User: The target is a DUF3081 domain-containing protein from Ferrimonas.

Target sequence: MSERIDVAPALHAVQLVIENGEVCPQGYKFEGFVADSDNDGYNVSLSHGAVELSIGFHNAYTLKSPNDAATERFLDCINQLLAGKKQGWVSH

Starting nanobody, numbered sequentially along the chain: QVQLQESGGGLVQAGGSLRLSCVASGRTIERDRNVWFRQAPGKERKFVAAIIYSLKLYAESVKGRFTISRDNAKNTVHLQMNSLKPEDTAVYYCHSDDVRTGEYYWGKGTQVTVSS

In silico complex, binder last:
């Protein structure tokens, strides 16, 4: 049984992907991530590889992941993205 | 003890502008997901705009007309509403969502009425 995901780092990743990414049919693409918001703004989404996380309000979320190892790699990718921000690699 | 107080609503002609404010007390809202919702009579409460960190999100129906902003020094969220239409008539609610804990707060709402 998977442990609960902390949504705050993922929301920060959504911000970075949307602000730094290129527009694509699925939303915004940046550093292997795709992020978007739905038309009504209730949910934002973040995906990388086979994993997709949809985040609503009040810490509600839905995770689509093939297995726990893929989920762990997804979370590691989020942490790497946030660590890259600390180094100032984002120019705009 | 946490309170959100909306202001700035009222009656305005179509094509006009209003600026809503939501002043928070009892907590600092800078790191919250700060949201405006609206509810027309007999309808569900609907998302209008949100600000989280530096990201601003808008419902499609208001893009290009409304602007959300936050003044962290005054612990206040604003909604600048331009080019108002009769369909924007609703009670507008301020909402603050603590993304770390899942705790959330609602204001009491402010009426916006757009006449043709």
């Amino acid at each position: 049984m998977s442990e609960r995901i902390d949504v705050a780092p993922a929301l920060h990743a959504v911000q970075l992907v949307i602000e730094n990414g290129e527009v694509c049919p699925q939303g915004y693409k940046f550093e292997g991530f795709v992020a978007d918001s739905d038309n009504d703004g209730y949910n934002v989404s973040l995906s990388h590889g086979a994993v997709e996380l949809s985040i609503g309000f009040h810490n509600a979320y839905t995770l689509k992941s093939p297995n726990d190892a893929a989920t762990e790699r997804f979370l590691d990718c989020i942490n790497q993205l946030l660590a890259g921000k600390k180094q100032g690699w984002v120019s705009h | 003890q946490v309170q959100l107080q909306e202001s700035g609503g009222g009656l305005v002609q179509a094509g006009g502008s209003l600026r809503l404010s939501c002043v928070a007390s009892g907590r600092t809202i800078e790191r919250d997901r700060n949201v405006w919702f609206r509810q027309a009579p007999g309808k569900e409460r609907k998302f209008v705009a949100a600000i989280i960190y530096s990201l601003k999100l808008y419902a499609e129906s208001v893009k290009g007309r409304f602007t959300i902003s936050r003044d962290n020094a005054k612990n206040t969220v604003h909604l600048q509403m331009n080019s108002l239409k009769p369909e924007d008539t609703a009670v507008y609610y301020c909402h603050s969502d603590d993304v770390r804990t899942g705790e959330y707060y609602w204001g009491k709402g402010t009426q916006v009425t757009v006449s043709s």

Reply: All structures and effects here are computed, and none has been confirmed by experiment.

User: What do D97T, T101S and G102L do in the binder's CDR3? Asp97 packs against target His58 and hydrogen bonds to its backbone. Thr101 grazes target Asn59, and Gly102 grazes both.

Reply: They are predicted to destabilize the complex greatly, so the starting design remains the incumbent. The variant has no reliable pose. Losing the aspartate's hydrogen bond or crowding the loop with leucine could be responsible.

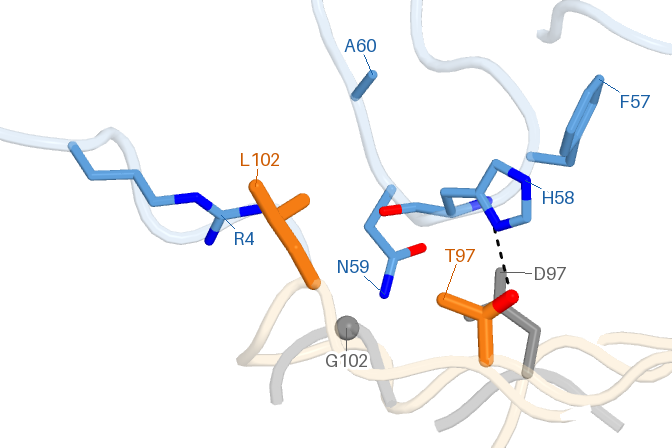
G102L and D97T near target His58 and Asn59, with old side chains gray, new ones orange and target residues blue. Here and below, any dashes link polar atoms that lie close in one sampled model; the discussion ignores those that don't recur across predictions.

User: Next are R33W in CDR1, and Y53F and S54R in CDR2. Arg33 lies against target Phe57 and bonds to the Gly56 backbone. Tyr53 rests on target His12 and Gln15, and Ser54 hydrogen bonds to Gln15 and Glu19.

Reply: This variant is predicted to stabilize the complex and becomes the incumbent. Trp33 packs against target Leu11 and Tyr42 and hydrogen bonds to Asn59, while Phe53 covers Leu11 and His12. Arg54 holds target Gln15 and forms a salt bridge with Glu19. Burying the helix's hydrophobic Leu11 and pairing its acidic Glu19 may both help.

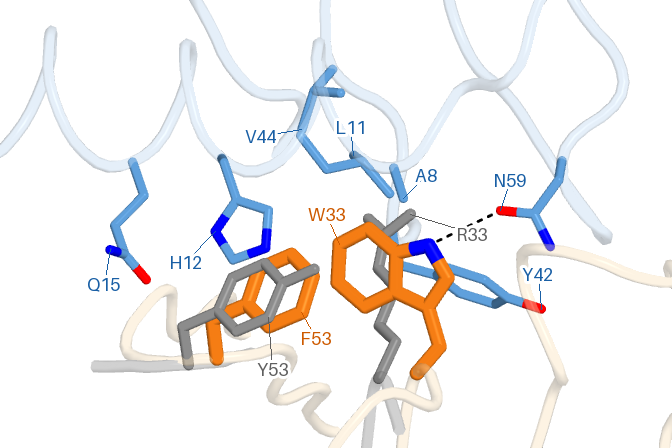
R33W and Y53F with target Leu11, His12, Tyr42 and Asn59.

User: What about W33R, R54S and D97E? Trp33 and Arg54 make the contacts just described, and Asp97 now touches target His58 and bonds to Tyr42 and Asn59.

Reply: The prediction is a destabilized complex, so the incumbent stays. Arg33 bonds to target Tyr42 and Gly56 but leaves Leu11, Ser54 trades the salt bridge for a hydrogen bond, and Glu97 bonds to the target backbone at His58 and Asn59. The new polar contacts apparently fail to repay the lost packing and charge pairing.

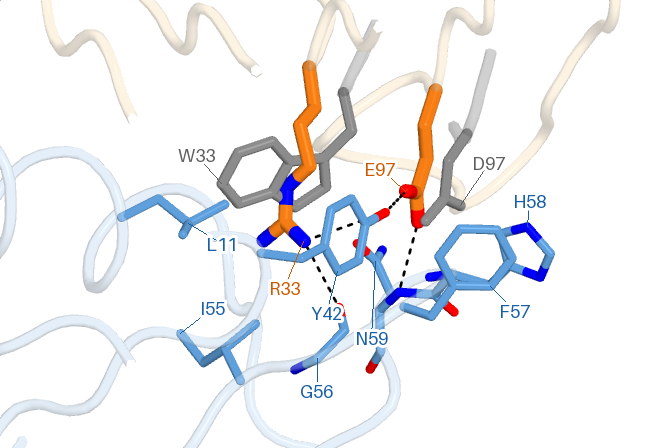
W33R and D97E with target Leu11, Tyr42, Gly56 and His58.

User: And I52V with R100Y? Ile52 in CDR2 only brushes target Leu11 and Gln15, and Arg100 in CDR3 has no consistent contact.

Reply: Together they are predicted to stabilize the complex, and both are carried forward. Val52 still brushes target Leu11, while Tyr100 settles against Ala8. Binder Trp33 gains packing on target Gly56 and Phe57, and binder Val35 on Phe57, though a few other contacts lapse. The ring may extend coverage of the helix, or the smaller valine may improve seating.

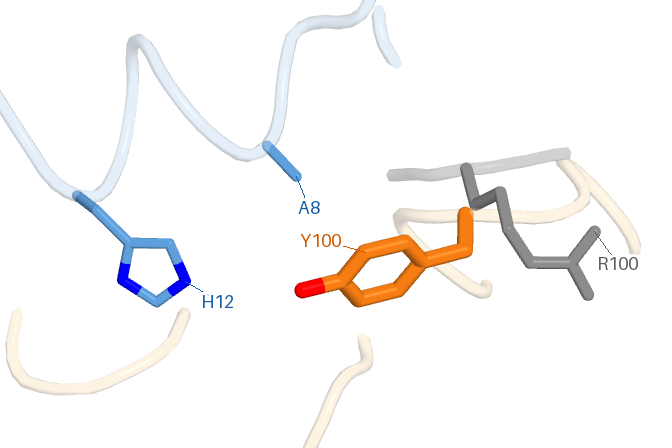
R100Y beside target Ala8 and His12.

User: How do V35T, R54S and K56P fare? Val35 in CDR1 touches target Phe57, Arg54 engages Gln15 and Glu19, and Lys56 in CDR2 has no regular partner.

Reply: They are predicted to destabilize the complex and are dropped. Thr35 still touches target Phe57, Ser54 hydrogen bonds to Gln15 and Glu19, and Pro56 makes no lasting contact. The missing salt bridge or a hydroxyl beside the aromatic ring could explain the loss.

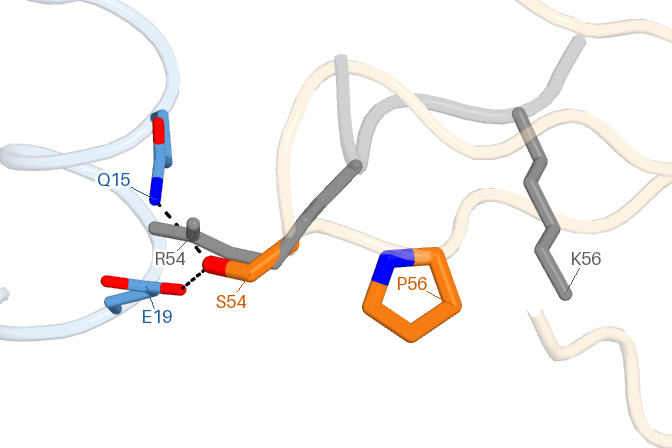
R54S facing target Gln15 and Glu19.

User: What happens with N34D in CDR1 and Y104H in CDR3? Neither original residue steadily touches the target in the incumbent.

Reply: Predicted stability is essentially unchanged, and the incumbent stays. Asp34 remains out of contact, while His104 reaches target His58. Both positions seem peripheral.

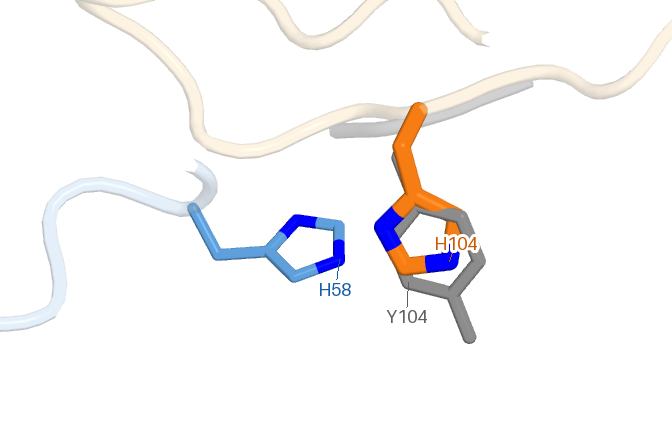
Y104H near target His58.

User: Suppose N34D comes with V35T instead, changing the valine that sits against target Phe57?

Reply: That pair is predicted to destabilize the complex sharply and is discarded. Neither new residue holds a contact, and binder Trp33 loses target Phe57 and Asn59. Since N34D was tolerated in the previous variant, V35T is the likelier cause. Threonine is close to valine in size, which suggests that its polarity is the problem.

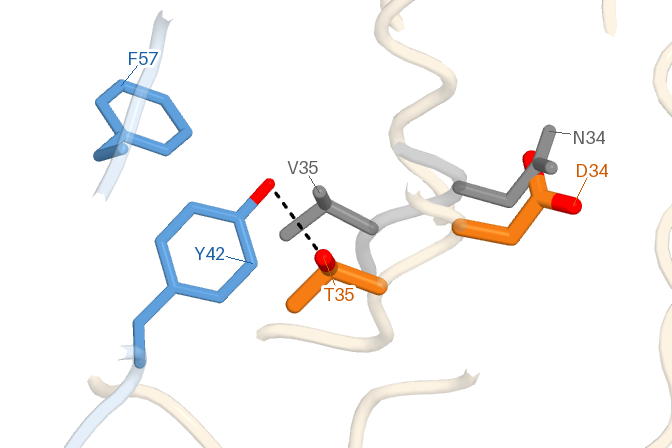
V35T and N34D with target Tyr42 and Phe57.

User: And R54S with Y104H? Arg54 contacts target Gln15 and Glu19, while Tyr104 is free.

Reply: A destabilized complex is predicted, leaving the incumbent in place. Ser54 bonds to target Gln15 but no longer reaches Glu19, and His104 has no steady partner. Y104H looked harmless earlier, so the cost probably comes from removing arginine's long, charged side chain.

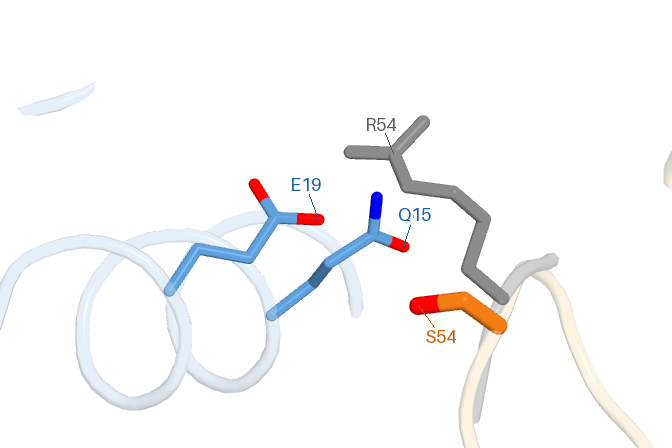
R54S with target Gln15 and Glu19.

User: What of L57V and D98E? Leu57 in CDR2 lies across target Ser37, Tyr42, Asn43 and Val44. Asp98 in CDR3 just skims target Asn59.

Reply: These mutations are predicted to destabilize the complex and are not kept. Val57 retains only target Tyr42, while Glu98 skims Asn59 as before. Valine is probably too short to span this patch of loop and strand.

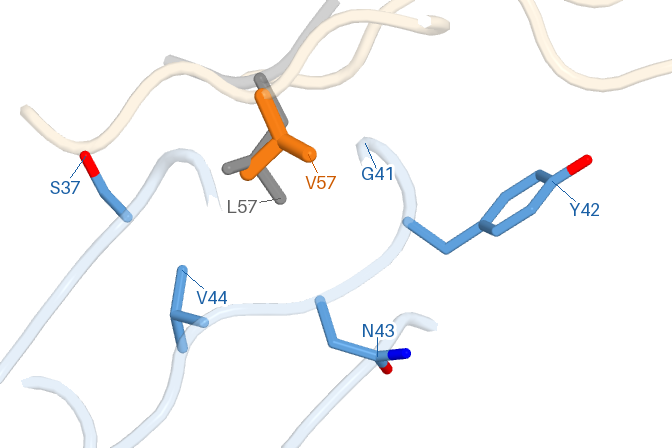
L57V against target Ser37, Tyr42, Asn43 and Val44.

User: How about V35T and R54S alone, replacing the residues that meet target Phe57 and the Gln15 and Glu19 pair?

Reply: The complex is predicted to be strongly destabilized, so the incumbent stands. Thr35 loses target Phe57, and Ser54 keeps only a backbone hydrogen bond to Gln15. Binder Trp33 also slips off target Gly56 and Phe57. Two separate anchors seem to weaken at once. The loss was milder with K56P included, where both positions kept more contacts, but why proline would help is unclear.

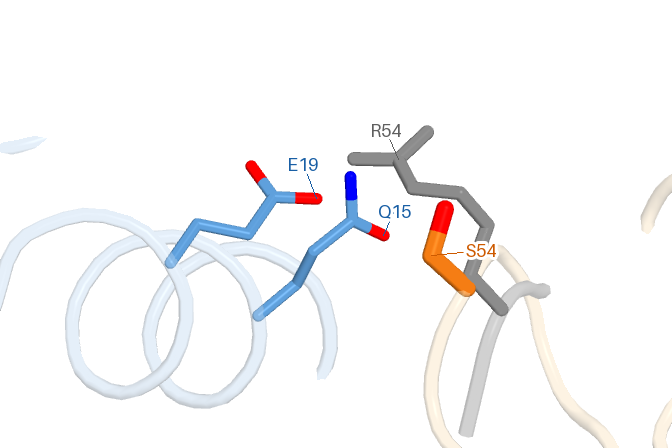
R54S alongside target Gln15 and Glu19.

User: Next come Y58E in CDR2 and D98G. Binder Tyr58 hardly touches target Gly41, and Asp98 hardly touches Asn59.

Reply: They are predicted neither to stabilize nor to destabilize the complex appreciably, and the incumbent is retained. Both contacts stay marginal, although binder Tyr100 gains a hydrogen bond to target His12. Tolerance of such different side chains suggests that neither position carries much load.

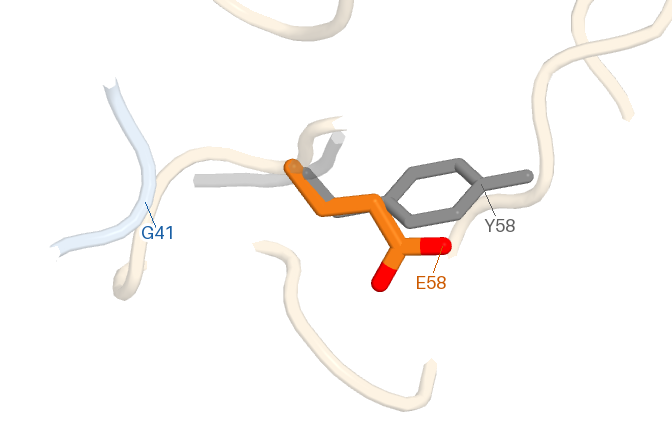
Y58E near target Gly41.

User: What do T28S and V99L do? Thr28 in CDR1 has no steady contact. Val99 in CDR3 packs against target Ala8 and Leu11, and its backbone bonds to Asn59.

Reply: The variant is predicted to destabilize the complex and is set aside. Ser28 stays uninvolved, and Leu99 keeps valine's contacts while adding target Val7. However, binder Trp33 loses its hydrogen bond to target Asn59. The extra bulk may disturb a snug fit, though T28S cannot be excluded.

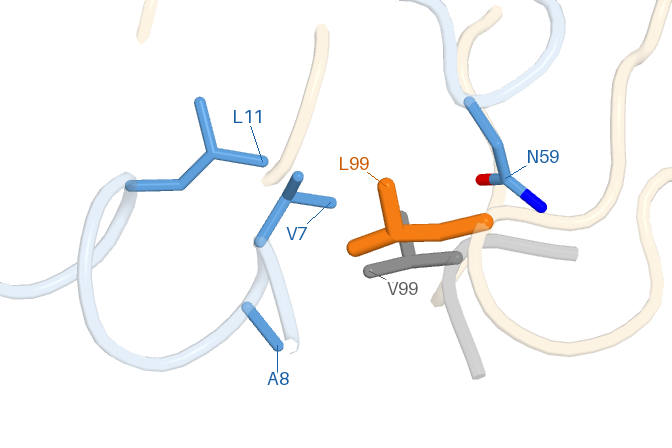
V99L among target Val7, Ala8, Leu11 and Asn59.

User: And Y58N with Y100S? Binder Tyr58 grazes target Gly41, and Tyr100 leans on Ala8.

Reply: Predictions show the complex destabilized, so neither is adopted. Asn58 barely meets target Asn39. Ser100 gives up target Ala8 and bonds through its backbone to Asn59, which loses its bonds to binder Trp33 and Val99. Since position 58 tolerated glutamate, removing the ring at 100 is the more plausible cause.

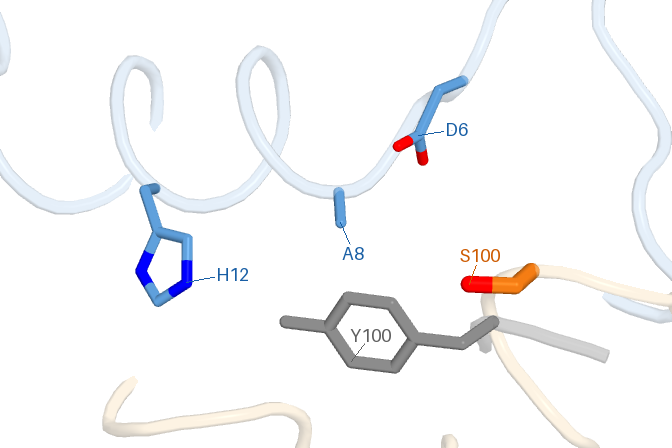
Y100S near target Asp6, Ala8 and His12.

User: What about F53L and Y58S? Phe53 covers target Leu11 and His12, and binder Tyr58 has only its faint contact with Gly41.

Reply: This pair is predicted to stabilize the complex and makes the new incumbent. Leu53 keeps both partners and adds target Gln15, binder Leu55 gains target Val44, and Ser58 stays marginal. A branched aliphatic side chain may fit the helix better than a flat ring, although the serine could contribute too.

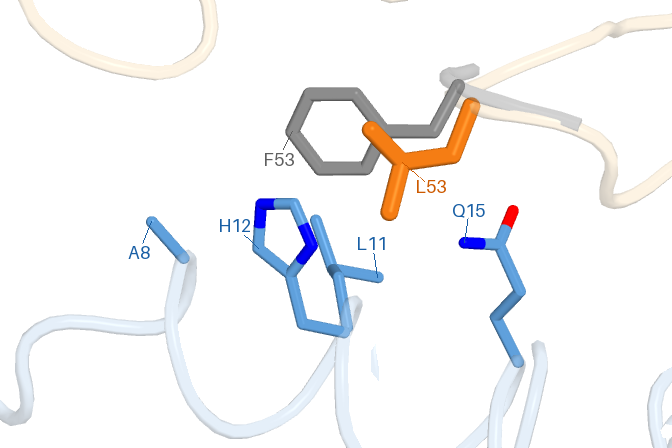
F53L against target Ala8, Leu11, His12 and Gln15.

User: How do W33H, L53S and L55D fare? Trp33 touches target Leu11, Ile55, Gly56 and Phe57 and bonds to Asn59. Leu53 covers target Leu11, His12 and Gln15, and binder Leu55 meets Val14, Gln15 and Val44.

Reply: Severe destabilization of the complex is predicted, and the incumbent holds. No dependable pose emerges, so new contacts cannot be assigned. All three mutations put smaller or more polar groups against a largely hydrophobic surface, probably sacrificing packing, and burying an aspartate would add a further cost.

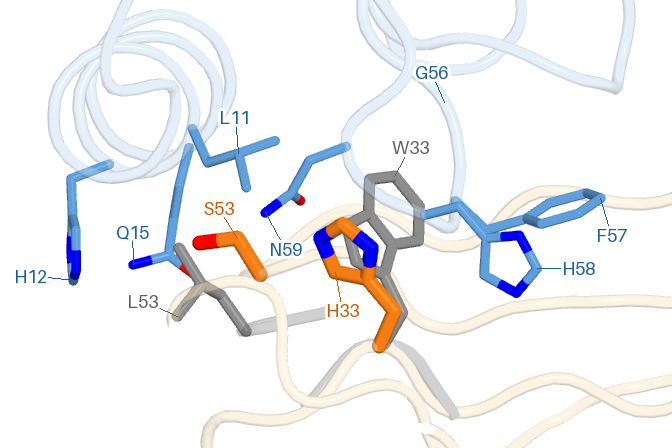
W33H and L53S laid onto the incumbent's pose, with target Leu11, His12, Gln15 and Phe57.

User: And R54H, L57Y and V99S? Arg54 engages target Gln15 and Glu19, binder Leu57 rests on Tyr42, Asn43 and Val44, and Val99 meets Ala8, Leu11 and Asn59.

Reply: They are predicted to destabilize the complex heavily and are not carried forward. The pose is too uncertain to read. Histidine is shorter than arginine and mostly neutral, tyrosine may crowd the leucine's site, and serine offers little hydrophobic surface. Any of these could matter.

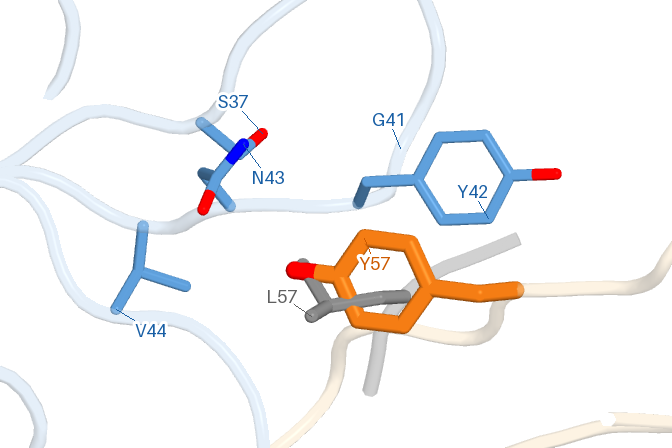
L57Y beside target Tyr42, Asn43 and Val44.

User: Which design is best overall?

Reply: The incumbent, which differs from the start by R33W, I52V, Y53L, S54R, Y58S and R100Y. It is predicted to stabilize the complex greatly relative to the starting nanobody, with a confidently modelled interface.

Final sequence: QVQLQESGGGLVQAGGSLRLSCVASGRTIERDWNVWFRQAPGKERKFVAAIVLRLKLSAESVKGRFTISRDNAKNTVHLQMNSLKPEDTAVYYCHSDDVYTGEYYWGKGTQVTVSS

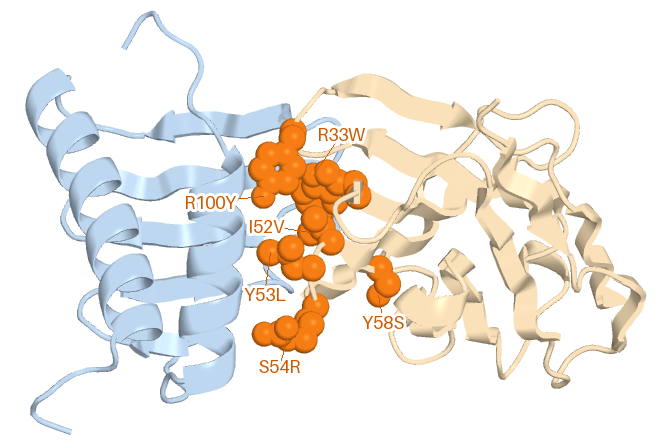
The whole final complex, with the target pale blue, the binder pale orange and side chains that differ from the start as orange spheres.

User: What does this target want from a binder?

Reply: The predictions favor hydrophobic coverage of the target's Leu11 helix and the strand bearing Phe57, flanked by polar anchors. On the binder, Trp33 spans the two, while Val35 and framework Phe37 and Phe47 surround target Phe57. Leucines at 53, 55 and 57 cover the helix and the target's Tyr42 to Val44 stretch, and compact Val99 and aromatic Tyr100 meet target Ala8. Arg54 supplies a long positive side chain for target Glu19, while binder His95 and Asp97 hydrogen bond to target His58.

Binder positions 34, 58, 98 and 104 appear more forgiving. The predictions argue against polar replacements at 35 and the other hydrophobic contacts, against shortening Arg54, Leu57 or Tyr100, and against enlarging Val99. Because these mutations all came in groups, each individual preference remains an inference.